# Designing an antibody against a small CPxCG-related zinc finger protein

The target, a small CPxCG-related zinc finger protein from Halobacteriales or one domain of it: MDCATCGGDTLLVSAPDLGAYLPGEPETVSVCRSCLSVAPAETEPTDDRTAVAALSTGLPDDPDTALALALFVTLCESLALYRSEIEVLVERIERAGVDPLSALDYLQEDPALDLALDVERRRHQLVQLLD

The starting antibody Fv, numbered sequentially along each chain: VH: QVQLQQSGADLVRPGASVKLSCTASGFTSPVNPQHWVKQRPEQGLEWIGRIFVNEGTAKYAPKFQDKATLTADTSSNTAYLQLSSLTSEDTAVYYCGRIDDDDSWGQGTTLTVSS VL: DIVMTQSQKLMSTSVGDRVSITCKASQIIGNNLAWYQQKPGQSPKPLIYLASFRHTGVPDRFTGSGSGTDFTLTINNVQSDDLADYFCLQQNLKNSTFGAGTKLELK

In silico complex, binder last:
């Protein structure tokens, strides 16, 4: 299906745990192959979550952490609405051994991706917000 | 950039129902809901509720729980505000908007409830 | 329900002045506070989100500050174009609440 944010192709993956941070608490989510935008999906998953980790060498090999990072990128577009979810995701990603802000910098530079997020502006805001 | 276009002004009788629309153009974030706000003449802003257009879940301010119904049509990227059992207290301008980092507001819809 | 109080209903000022508009929440809301400007016949225009972040295109003479329950919108070097109503808004996924508004006018 087409990504609502950028029009790119999407993966459909199971997200029973991470869906709690999205409207409707979906069991399946779409992940955009280009901008990493994560959205609720109503259909059965058609892709293994390992496909998410494979979208960029900047994503962790662990599929759950890769999906959490993609969700973090998505929610950072709406800091006012998702502040508390972002804080929980940051803690979760850090417990998995990944620095989310360093990961954002890495993902911004990956030519395989075209993030909709204004990473330079958001990184600055996140540093202020999370301290 | 998202632009919001609201339905035109409406004049209705007390006791009737009305359905106002708000259509987004352009690509939209699936996690950023559409909000509805009421403003009576010479009064402040009152938050009615919000809806996620792609998913359909709505939340309401307690004052509007029994007055307003929010719905959406994903295929047209349109949110709807239905107001029931109209009285003169419902005479107002109704705005739709996205109230976060990339705010966009519709032009407002004037509703007049008159006998 | 969280009540947002703007104790100043009307403020008179002069071009070039510095004004501070206050907003108080009935319970702790962290920094989940926004400021909006509205001129007669127009839709509300966003100024500040998360207490202190300016929206794109908002002049830097508009500054938001505060956290917890007490918040301030400061307008430095007031321009005639800044004469409007100003509303604070608390927001979260469950609900949002506006303050009653503060009208800024010329002396």
């Amino acid at each position: 299906m087409d990504c609502a944010t950028c029009g790119g192709d999407t993966l459909l993956v199971s997200a029973p745990d991470l869906g709690a941070y999205l409207p409707g608490e979906p069991e399946t989510v779409s992940v955009c192959r280009s901008c990493l935008s994560v959205a609720p999906a109503e259909t059965e998953p058609t892709d293994d979550r390992t496909a998410v980790a494979a979208l960029s060498t900047g994503l962790p090999d662990d599929p759950d952490t890769a999906l959490a990072l993609a969700l973090f990128v998505t929610l950072c577009e709406s800091l006012a609405l998702y502040r508390s979810e972002i804080e929980v995701l940051v803690e979760r990603i850090e417990r998995a051994g990944v620095d989310p802000l360093s990961a954002l910098d890495y993902l911004q530079e990956d030519p395989a991706l075209d993030l909709a997020l204004d990473v330079e502006r958001r990184r600055h805001q996140l540093v202020q917000l999370l301290d | 950039q998202v632009q919001l276009q609201q339905s035109g002004a409406d004049l209705v009788r007390p006791g009737a129902s009305v359905k106002l629309s708000c259509t987004a153009s352009g690509f939209t974030s699936p996690v950023n809901p559409q909000h509805w706000v009421k403003q009576r003449p010479e009064q402040g802003l009152e938050w009615i509720g919000r809806i996620f257009v792609n998913e359909g879940t709505a939340k309401y301010a307690p004052k509007f729980q029994d007055k307003a119904t929010l719905t959406a049509d994903t295929s047209s990227n349109t949110a709807y505000l239905q107001l029931s059992s109209l009285t003169s207290e419902d005479t107002a301008v109704y705005y739709c908007g996205r109230i976060d980092d990339d705010d966009s507001w519709g032009q407002g819809t004037t509703l007049t409830v008159s006998s | 329900d969280i009540v947002m109080t703007q104790s100043q209903k009307l403020m008179s000022t002069s071009v070039g002045d510095r004004v501070s508009i206050t907003c108080k929440a009935s319970q702790i809301i962290g920094n989940n506070l926004a400021w909006y400007q509205q001129k007669p016949g127009q839709s509300p225009k966003p100024l500040i989100y998360l207490a202190s972040f300016r929206h794109t295109g908002v002049p830097d003479r508009f500054t938001g500050s505060g956290s917890g329950t007490d918040f301030t919108l400061t307008i430095n070097n007031v321009q005639s174009d800044d004469l409007a109503d100003y509303f604070c808004l608390q927001q979260n996924l469950k609900n949002s609440t506006f303050g009653a508004g503060t009208k800024l006018e010329l002396k």

Every structure and effect on binding described here is a computer prediction rather than a laboratory measurement.

## Step 1: heavy F27T, light F53L and light Q91R

With heavy F27T, light F53L and light Q91R, the antibody's predicted grip loosens sharply. In the starting design, heavy F27 rests against target A4, T5 and G7, light F53 lies against target Q125 and Q128, and light Q91 grazes target A80. The variant cannot be placed reliably, so its contacts are unknown. Losing the aromatic rings may matter, but the replacements cannot be judged separately. The starting design remains the running best.

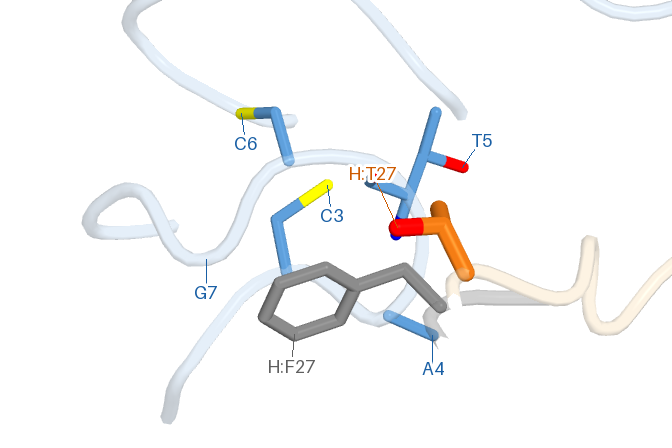
Heavy F27T overlaid on the earlier pose near target A4, T5 and G7, with the old side chain gray, the new one orange and target residues blue. Each close-up shows one of several predicted models, with close polar atoms joined by dashes; the text counts only contacts that most of the models share.

## Step 2: light F53H

After light F53H, predicted binding deteriorates greatly, and no dependable pose emerges. The phenylalanine in CDR-L2 offers a nonpolar face to Q125 and Q128 on a target helix. Histidine is also aromatic, but smaller and more polar. Since it is the only replacement, we can infer that a ring alone is not enough here. Light F53 stays.

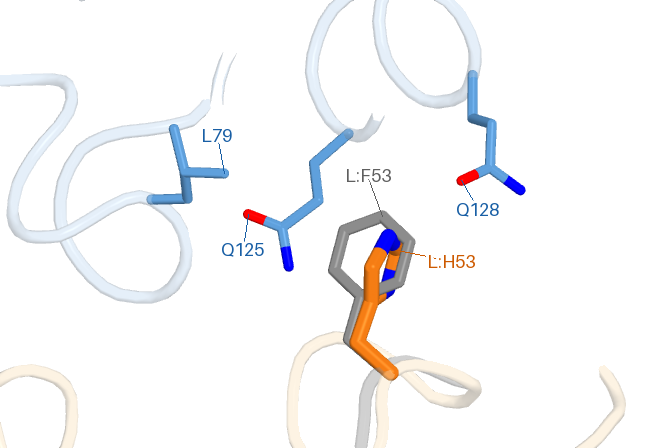
Light F53H overlaid on the earlier pose beside target L79, Q125 and Q128.

## Step 3: heavy P33Y, heavy D101L and light L93H

Heavy P33Y, heavy D101L and light L93H together are predicted to be strongly unfavorable. Heavy P33 and light L93 both touch target L81. Heavy D101, in CDR-H3, sits against target S78, hydrogen-bonds to the target L79 backbone and forms a salt bridge with target R122. Leucine can make neither polar bond, which is one plausible cause, though the variant has no trustworthy pose to inspect. All three are dropped.

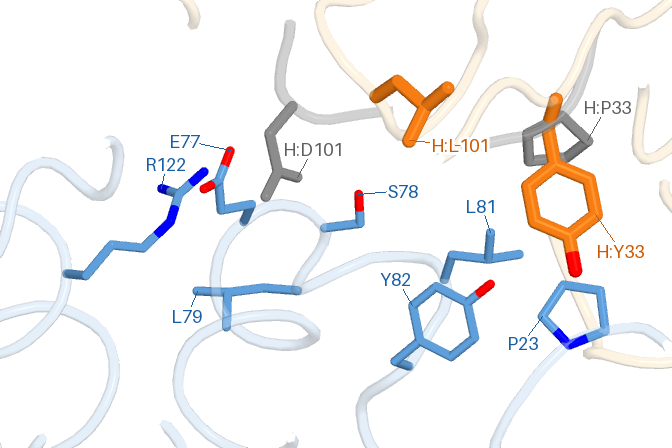
Heavy D101L and P33Y overlaid on the earlier pose among target S78, L79, L81 and R122.

## Step 4: heavy F27E, F52L and D100L

The predicted consequence of heavy F27E, F52L and D100L is much weaker binding. Heavy F27 gives up its ring beside target A4, T5 and G7, heavy F52 gives up its ring against target P23, and heavy D100 had only brushed target S78 and A80. Aromatic faces suit proline, so F52 may be hard to replace, but the uncertain pose leaves the cause open. The running best stands.

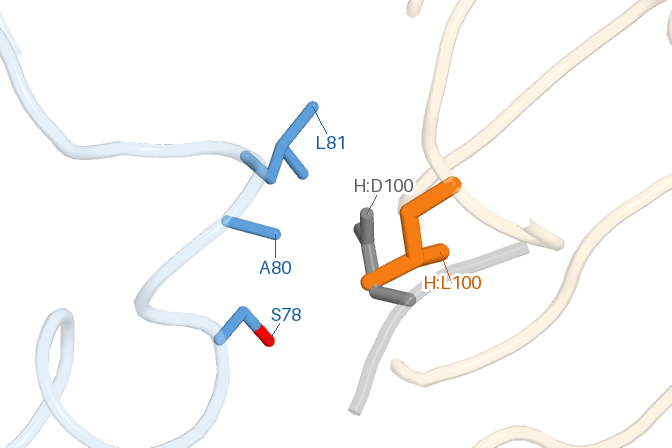
Heavy D100L near target S78, A80 and L81.

## Step 5: heavy V31N

Heavy V31N tightens the modelled grip. The valine in CDR-H1 touches target T74, L75 and Y82, and its backbone hydrogen-bonds to Y82. Asparagine keeps that bond, still leans on Y82, and adds a hydrogen bond to the backbone of V38, in a target strand. Heavy P30 also gains contact with target A4. A small amide able to reach the strand's backbone seems worth more than valine's nonpolar contacts. This variant becomes the running best.

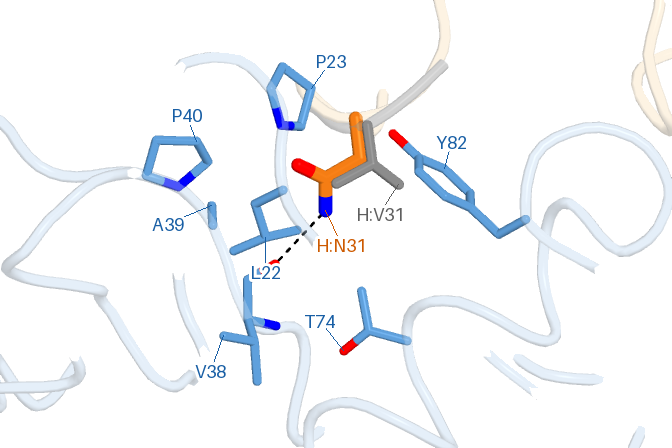
Heavy V31N among target V38, T74 and Y82.

## Step 6: heavy F52Y and light L50T

After heavy F52Y and light L50T, predicted binding falls steeply, with no convincing placement. Heavy F52 had been touching target P23 and L81, and light L50 target L79 and A80. Both replacements bring a hydroxyl to a nonpolar contact, and threonine also shortens the reach. Either could be responsible, and neither is kept.

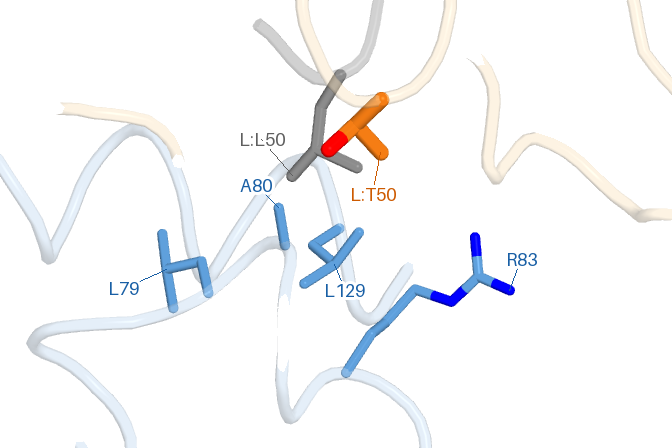
Light L50T near target L79, A80, R83 and L129.

## Step 7: heavy E55Q and T57D

Heavy E55Q with T57D is favorable in the prediction. Both lie in CDR-H2. Position 55 loses its charge and shifts from target P23 to P40, while position 57, previously without a lasting contact, now skims target P23 and G24. Heavy N31 loses its packing against target Y82, and heavy F52 its contact with target L81. These changes do not readily explain the gain. The pair joins the running best.

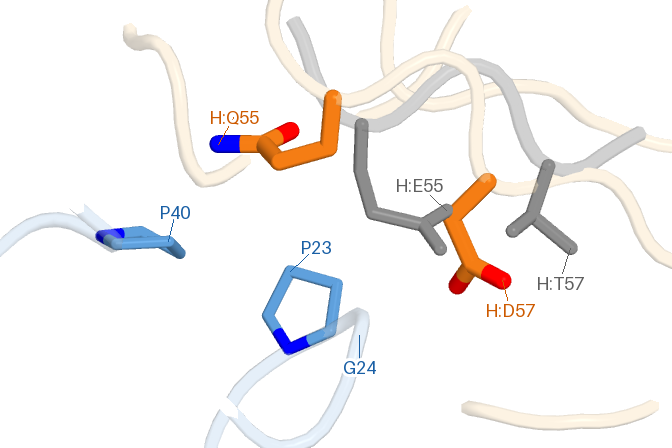
Heavy E55Q and T57D beside target P23, G24 and P40.

## Step 8: light L50T, F53W and N92R

The computed consequence of light L50T, F53W and N92R is weaker binding. Light L50 touches target L79, A80, R83 and L129, whereas threonine only grazes A80. Tryptophan at 53 keeps target Q125 and Q128, adding contact with L79 and a hydrogen bond to Q128. Light R92 finds no stable partner, and light L93 loses target L81 and Y82. The lost packing probably outweighs what the larger ring adds, and the set is discarded.

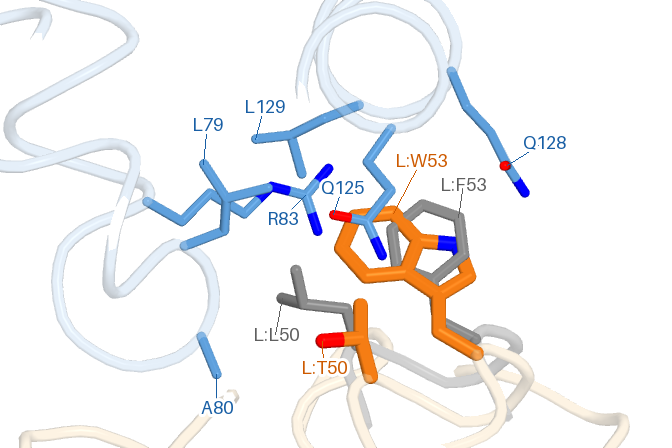
Light F53W and L50T beside target L79, A80, Q125 and Q128.

## Step 9: light N31Q and L50Y

With light N31Q and L50Y, the predicted grip becomes far looser. Position 31 makes only faint contact before and after. Tyrosine at 50 hydrogen-bonds to target R83 but gives up leucine's packing against target L79, A80, R83 and L129. Taken with the threonine variants, this suggests that the patch prefers a medium-sized aliphatic side chain, although position 50 never changes alone. The running best is unchanged.

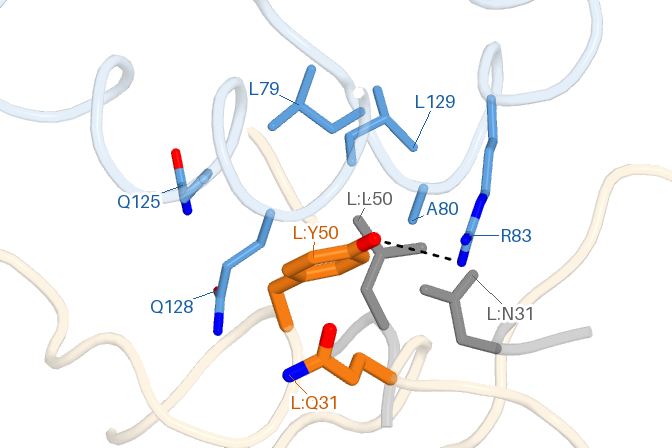
Light L50Y and N31Q near target L79, A80, R83 and L129.

## Step 10: heavy D102R, light N32D and light Q91L

After heavy D102R, light N32D and light Q91L, predicted binding improves. Light N32, in CDR-L1, merely rests against target R83, while the similarly sized aspartate forms a salt bridge with it. Light 91 still brushes target A80 and L81, and heavy 102 has no consistent contact in either form. Elsewhere, heavy D101 gains a salt bridge with target R121, light Y49 meets target A80, and heavy N31 again leans on target Y82. Charge pairing is a likely explanation, but the credit belongs to the group, and all three carry forward.

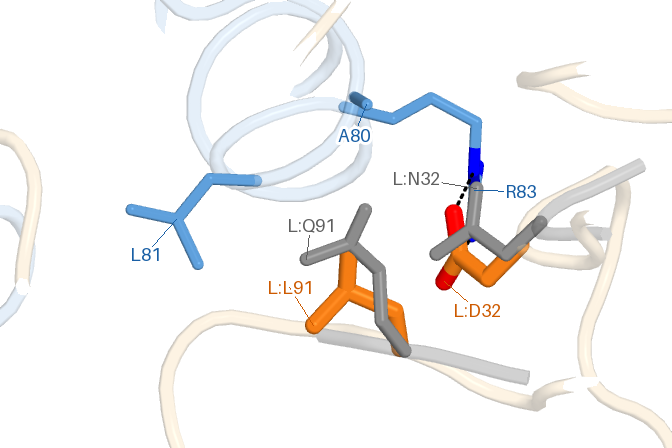
Light N32D and Q91L beside target A80, L81 and R83.

## Step 11: heavy N32Y and F52L

Heavy N32Y with F52L is predicted to be highly unfavorable, leaving the pose unresolved. Heavy N32 had hydrogen-bonded to target S78, and heavy F52 had lain against target P23. A bulky tyrosine may not fit the asparagine's place, and leucine lacks a flat face for the proline. Both are rejected.

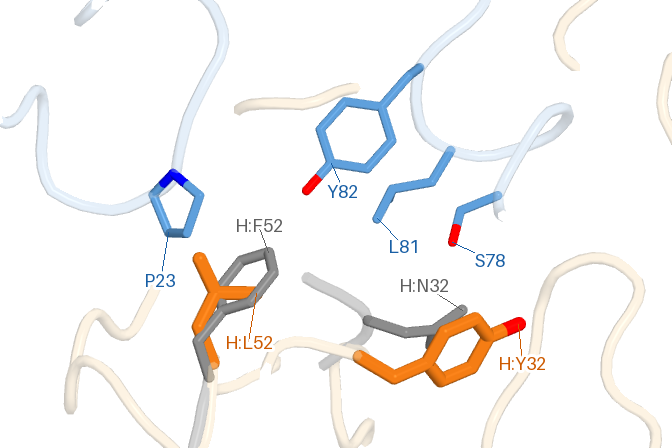
Heavy N32Y and F52L overlaid on the earlier pose near target P23, S78, L81 and Y82.

## Step 12: heavy N32A and light Y49W

The modelled consequence of heavy N32A and light Y49W is greatly weakened binding. Alanine only grazes target S78 and L81, losing the hydrogen bond to S78. At light 49, a framework position, tryptophan touches target L79, A80 and Q125 but lacks tyrosine's hydrogen bond to Q125. New hydrogen bonds elsewhere, including heavy T28 to target T5, apparently do not compensate. The original residues stay.

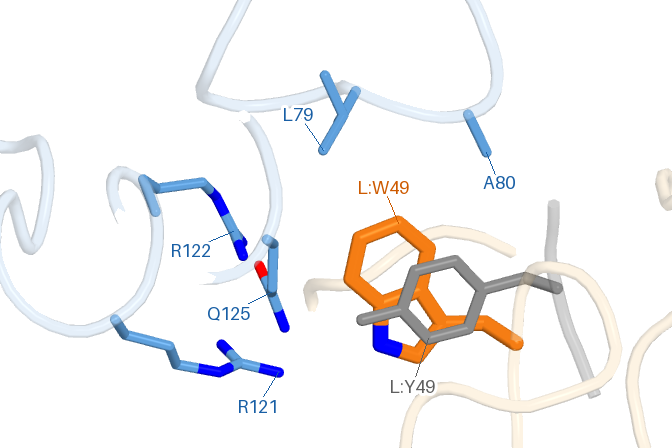
Light Y49W among target L79, A80, R121 and Q125.

## Step 13: heavy D57T

Heavy D57T, which restores the starting residue, loosens the predicted grip. Aspartate skims target P23 and G24, while threonine holds no regular contact. This isolates a benefit of D57 in the present background, though such faint contacts do not explain it. D57 is retained.

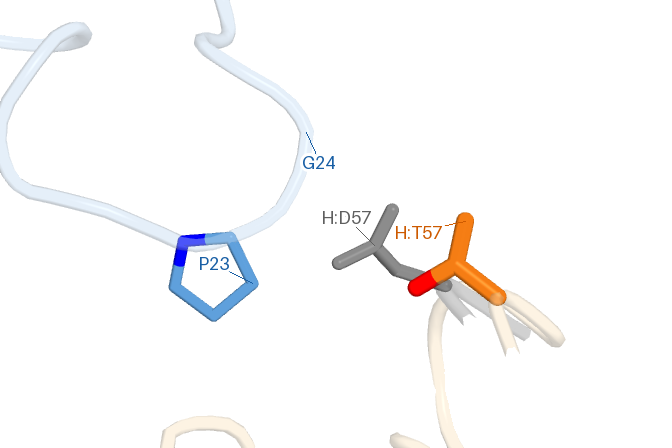
Heavy D57T near target P23 and G24.

## Step 14: heavy D100N, light L91Y and light L93V

After heavy D100N, light L91Y and light L93V, computed binding deteriorates markedly. Light L93, in CDR-L3, shares a backbone hydrogen bond with target L81 and touches target Y82 and E85. The shorter valine only rests against L81. Light Y91 presses on target A80, and heavy N100 just brushes target S78. Heavy R102 gains a salt bridge with target E77, but heavy D101 loses its bridge to target R121. Reduced reach at light 93 may contribute. None of the three is kept.

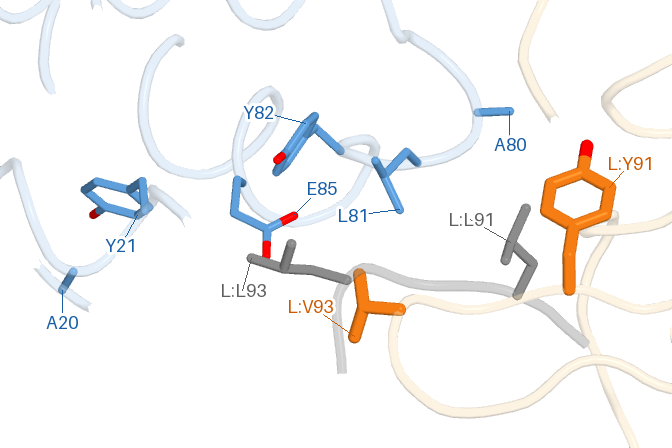
Light L93V and L91Y near target A80, L81, Y82 and E85.

## Step 15: heavy F27Y, N31F and D100E

Heavy F27Y, N31F and D100E are very unfavorable in the model. Position 27 still touches target T5, and E100 sits more firmly against target S78 and A80. Phenylalanine at 31 spreads across target L22, V38, A39, T74 and Y82, keeping the backbone bond to Y82 but losing the hydrogen bond to V38. This fits the reading of step 5, although the other replacements may share the blame. More contact need not mean a better design, and the running best stands.

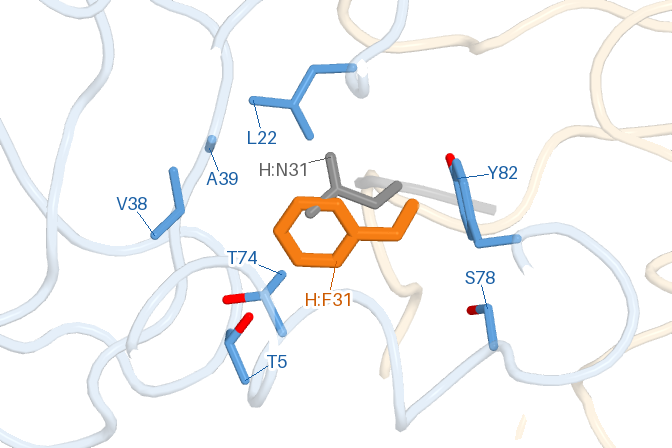
Heavy N31F among target L22, V38, A39, T74 and Y82.

## Step 16: light G30K, L93R and K94H

The predicted consequence of light G30K, L93R and K94H is stronger binding. Arginine at 93 keeps the backbone bond with target L81 and lies along target Y21, L81, Y82 and E85. It also hydrogen-bonds to the backbones of target A20 and L22 and forms a salt bridge with E85. Its long stem and charged tip appear to suit both the nonpolar and polar parts of this site.

Light H94 only grazes target E85, and light K30 touches target R83 despite their like charges. Some contacts are lost, including heavy D101's bridge to target R121. R93 is the likeliest source of the gain, but it is not tested alone. All three enter the running best.

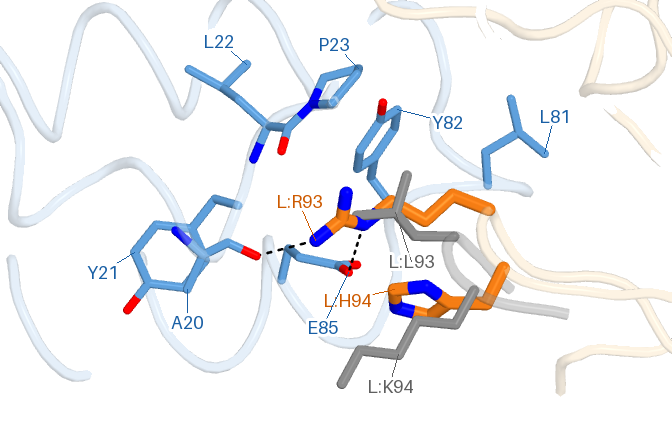
Light L93R and K94H among target A20, Y21, L22, L81, Y82 and E85.

## Step 17: heavy Q55I

Heavy Q55I leaves the predicted grip about as it was. Glutamine and isoleucine both rest against target P23, suggesting that this contact does not need an amide. Small gains in contact at heavy F27 and P30 bring no clear benefit, so Q55 stays.

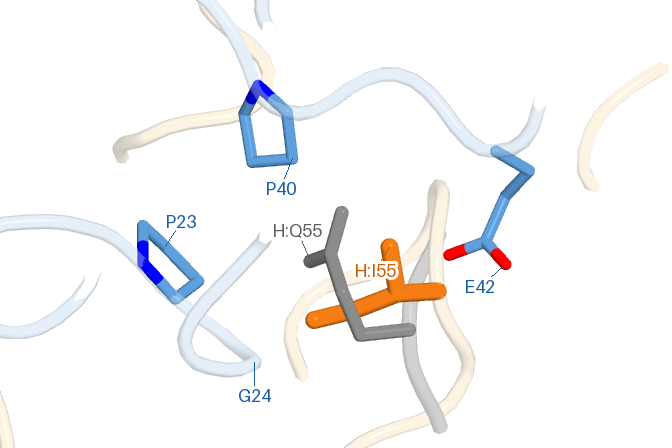
Heavy Q55I near target P23, G24, P40 and E42.

## The resulting design

The best design overall comes from step 16. It carries heavy V31N, E55Q, T57D and D102R, and light G30K, N32D, Q91L, L93R and K94H. Its interface is modelled with confidence, and its predicted binding is far better than at the start.

Its sequence: VH: QVQLQQSGADLVRPGASVKLSCTASGFTSPNNPQHWVKQRPEQGLEWIGRIFVNQGDAKYAPKFQDKATLTADTSSNTAYLQLSSLTSEDTAVYYCGRIDDRDSWGQGTTLTVSS VL: DIVMTQSQKLMSTSVGDRVSITCKASQIIKNDLAWYQQKPGQSPKPLIYLASFRHTGVPDRFTGSGSGTDFTLTINNVQSDDLADYFCLQLNRHNSTFGAGTKLELK

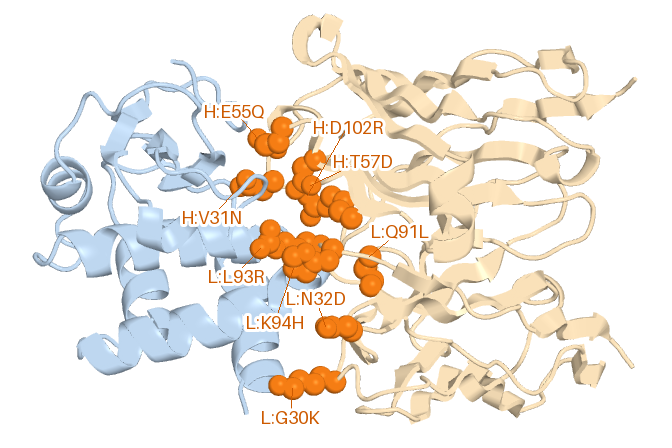
The whole final complex, with the target pale blue, the antibody pale orange and side chains that differ from the start as orange spheres.

## What this target wants

The predictions favor an antibody that surrounds target S78 to E85 and matches the nearby charges. That means aspartate at light 32 for target R83, aspartate at heavy 101 for target R122, and arginine at light 93 for target E85 and the A20 and L22 backbones. They also favor well-placed hydrogen-bonding groups: heavy N31 for the target V38 backbone, heavy N32 for target S78, and light Y49 for target R121 and Q125.

Nonpolar contact comes from light L50 against target L79 and A80, and from phenylalanines at light 53, heavy 52 and heavy 27, facing target Q125 and Q128, P23, and T5 respectively. Heavy 57 does better as aspartate than threonine, while heavy 55 accepts glutamine or isoleucine.

The clearest thing to avoid is histidine at light 53. Variants that replace light L50 or heavy F52, shorten light 93, or trade hydrogen bonds for bulk also fare poorly in the predictions. Only heavy 31, 55 and 57 and light 53 are ever changed alone, so the other preferences are inferences from groups of replacements.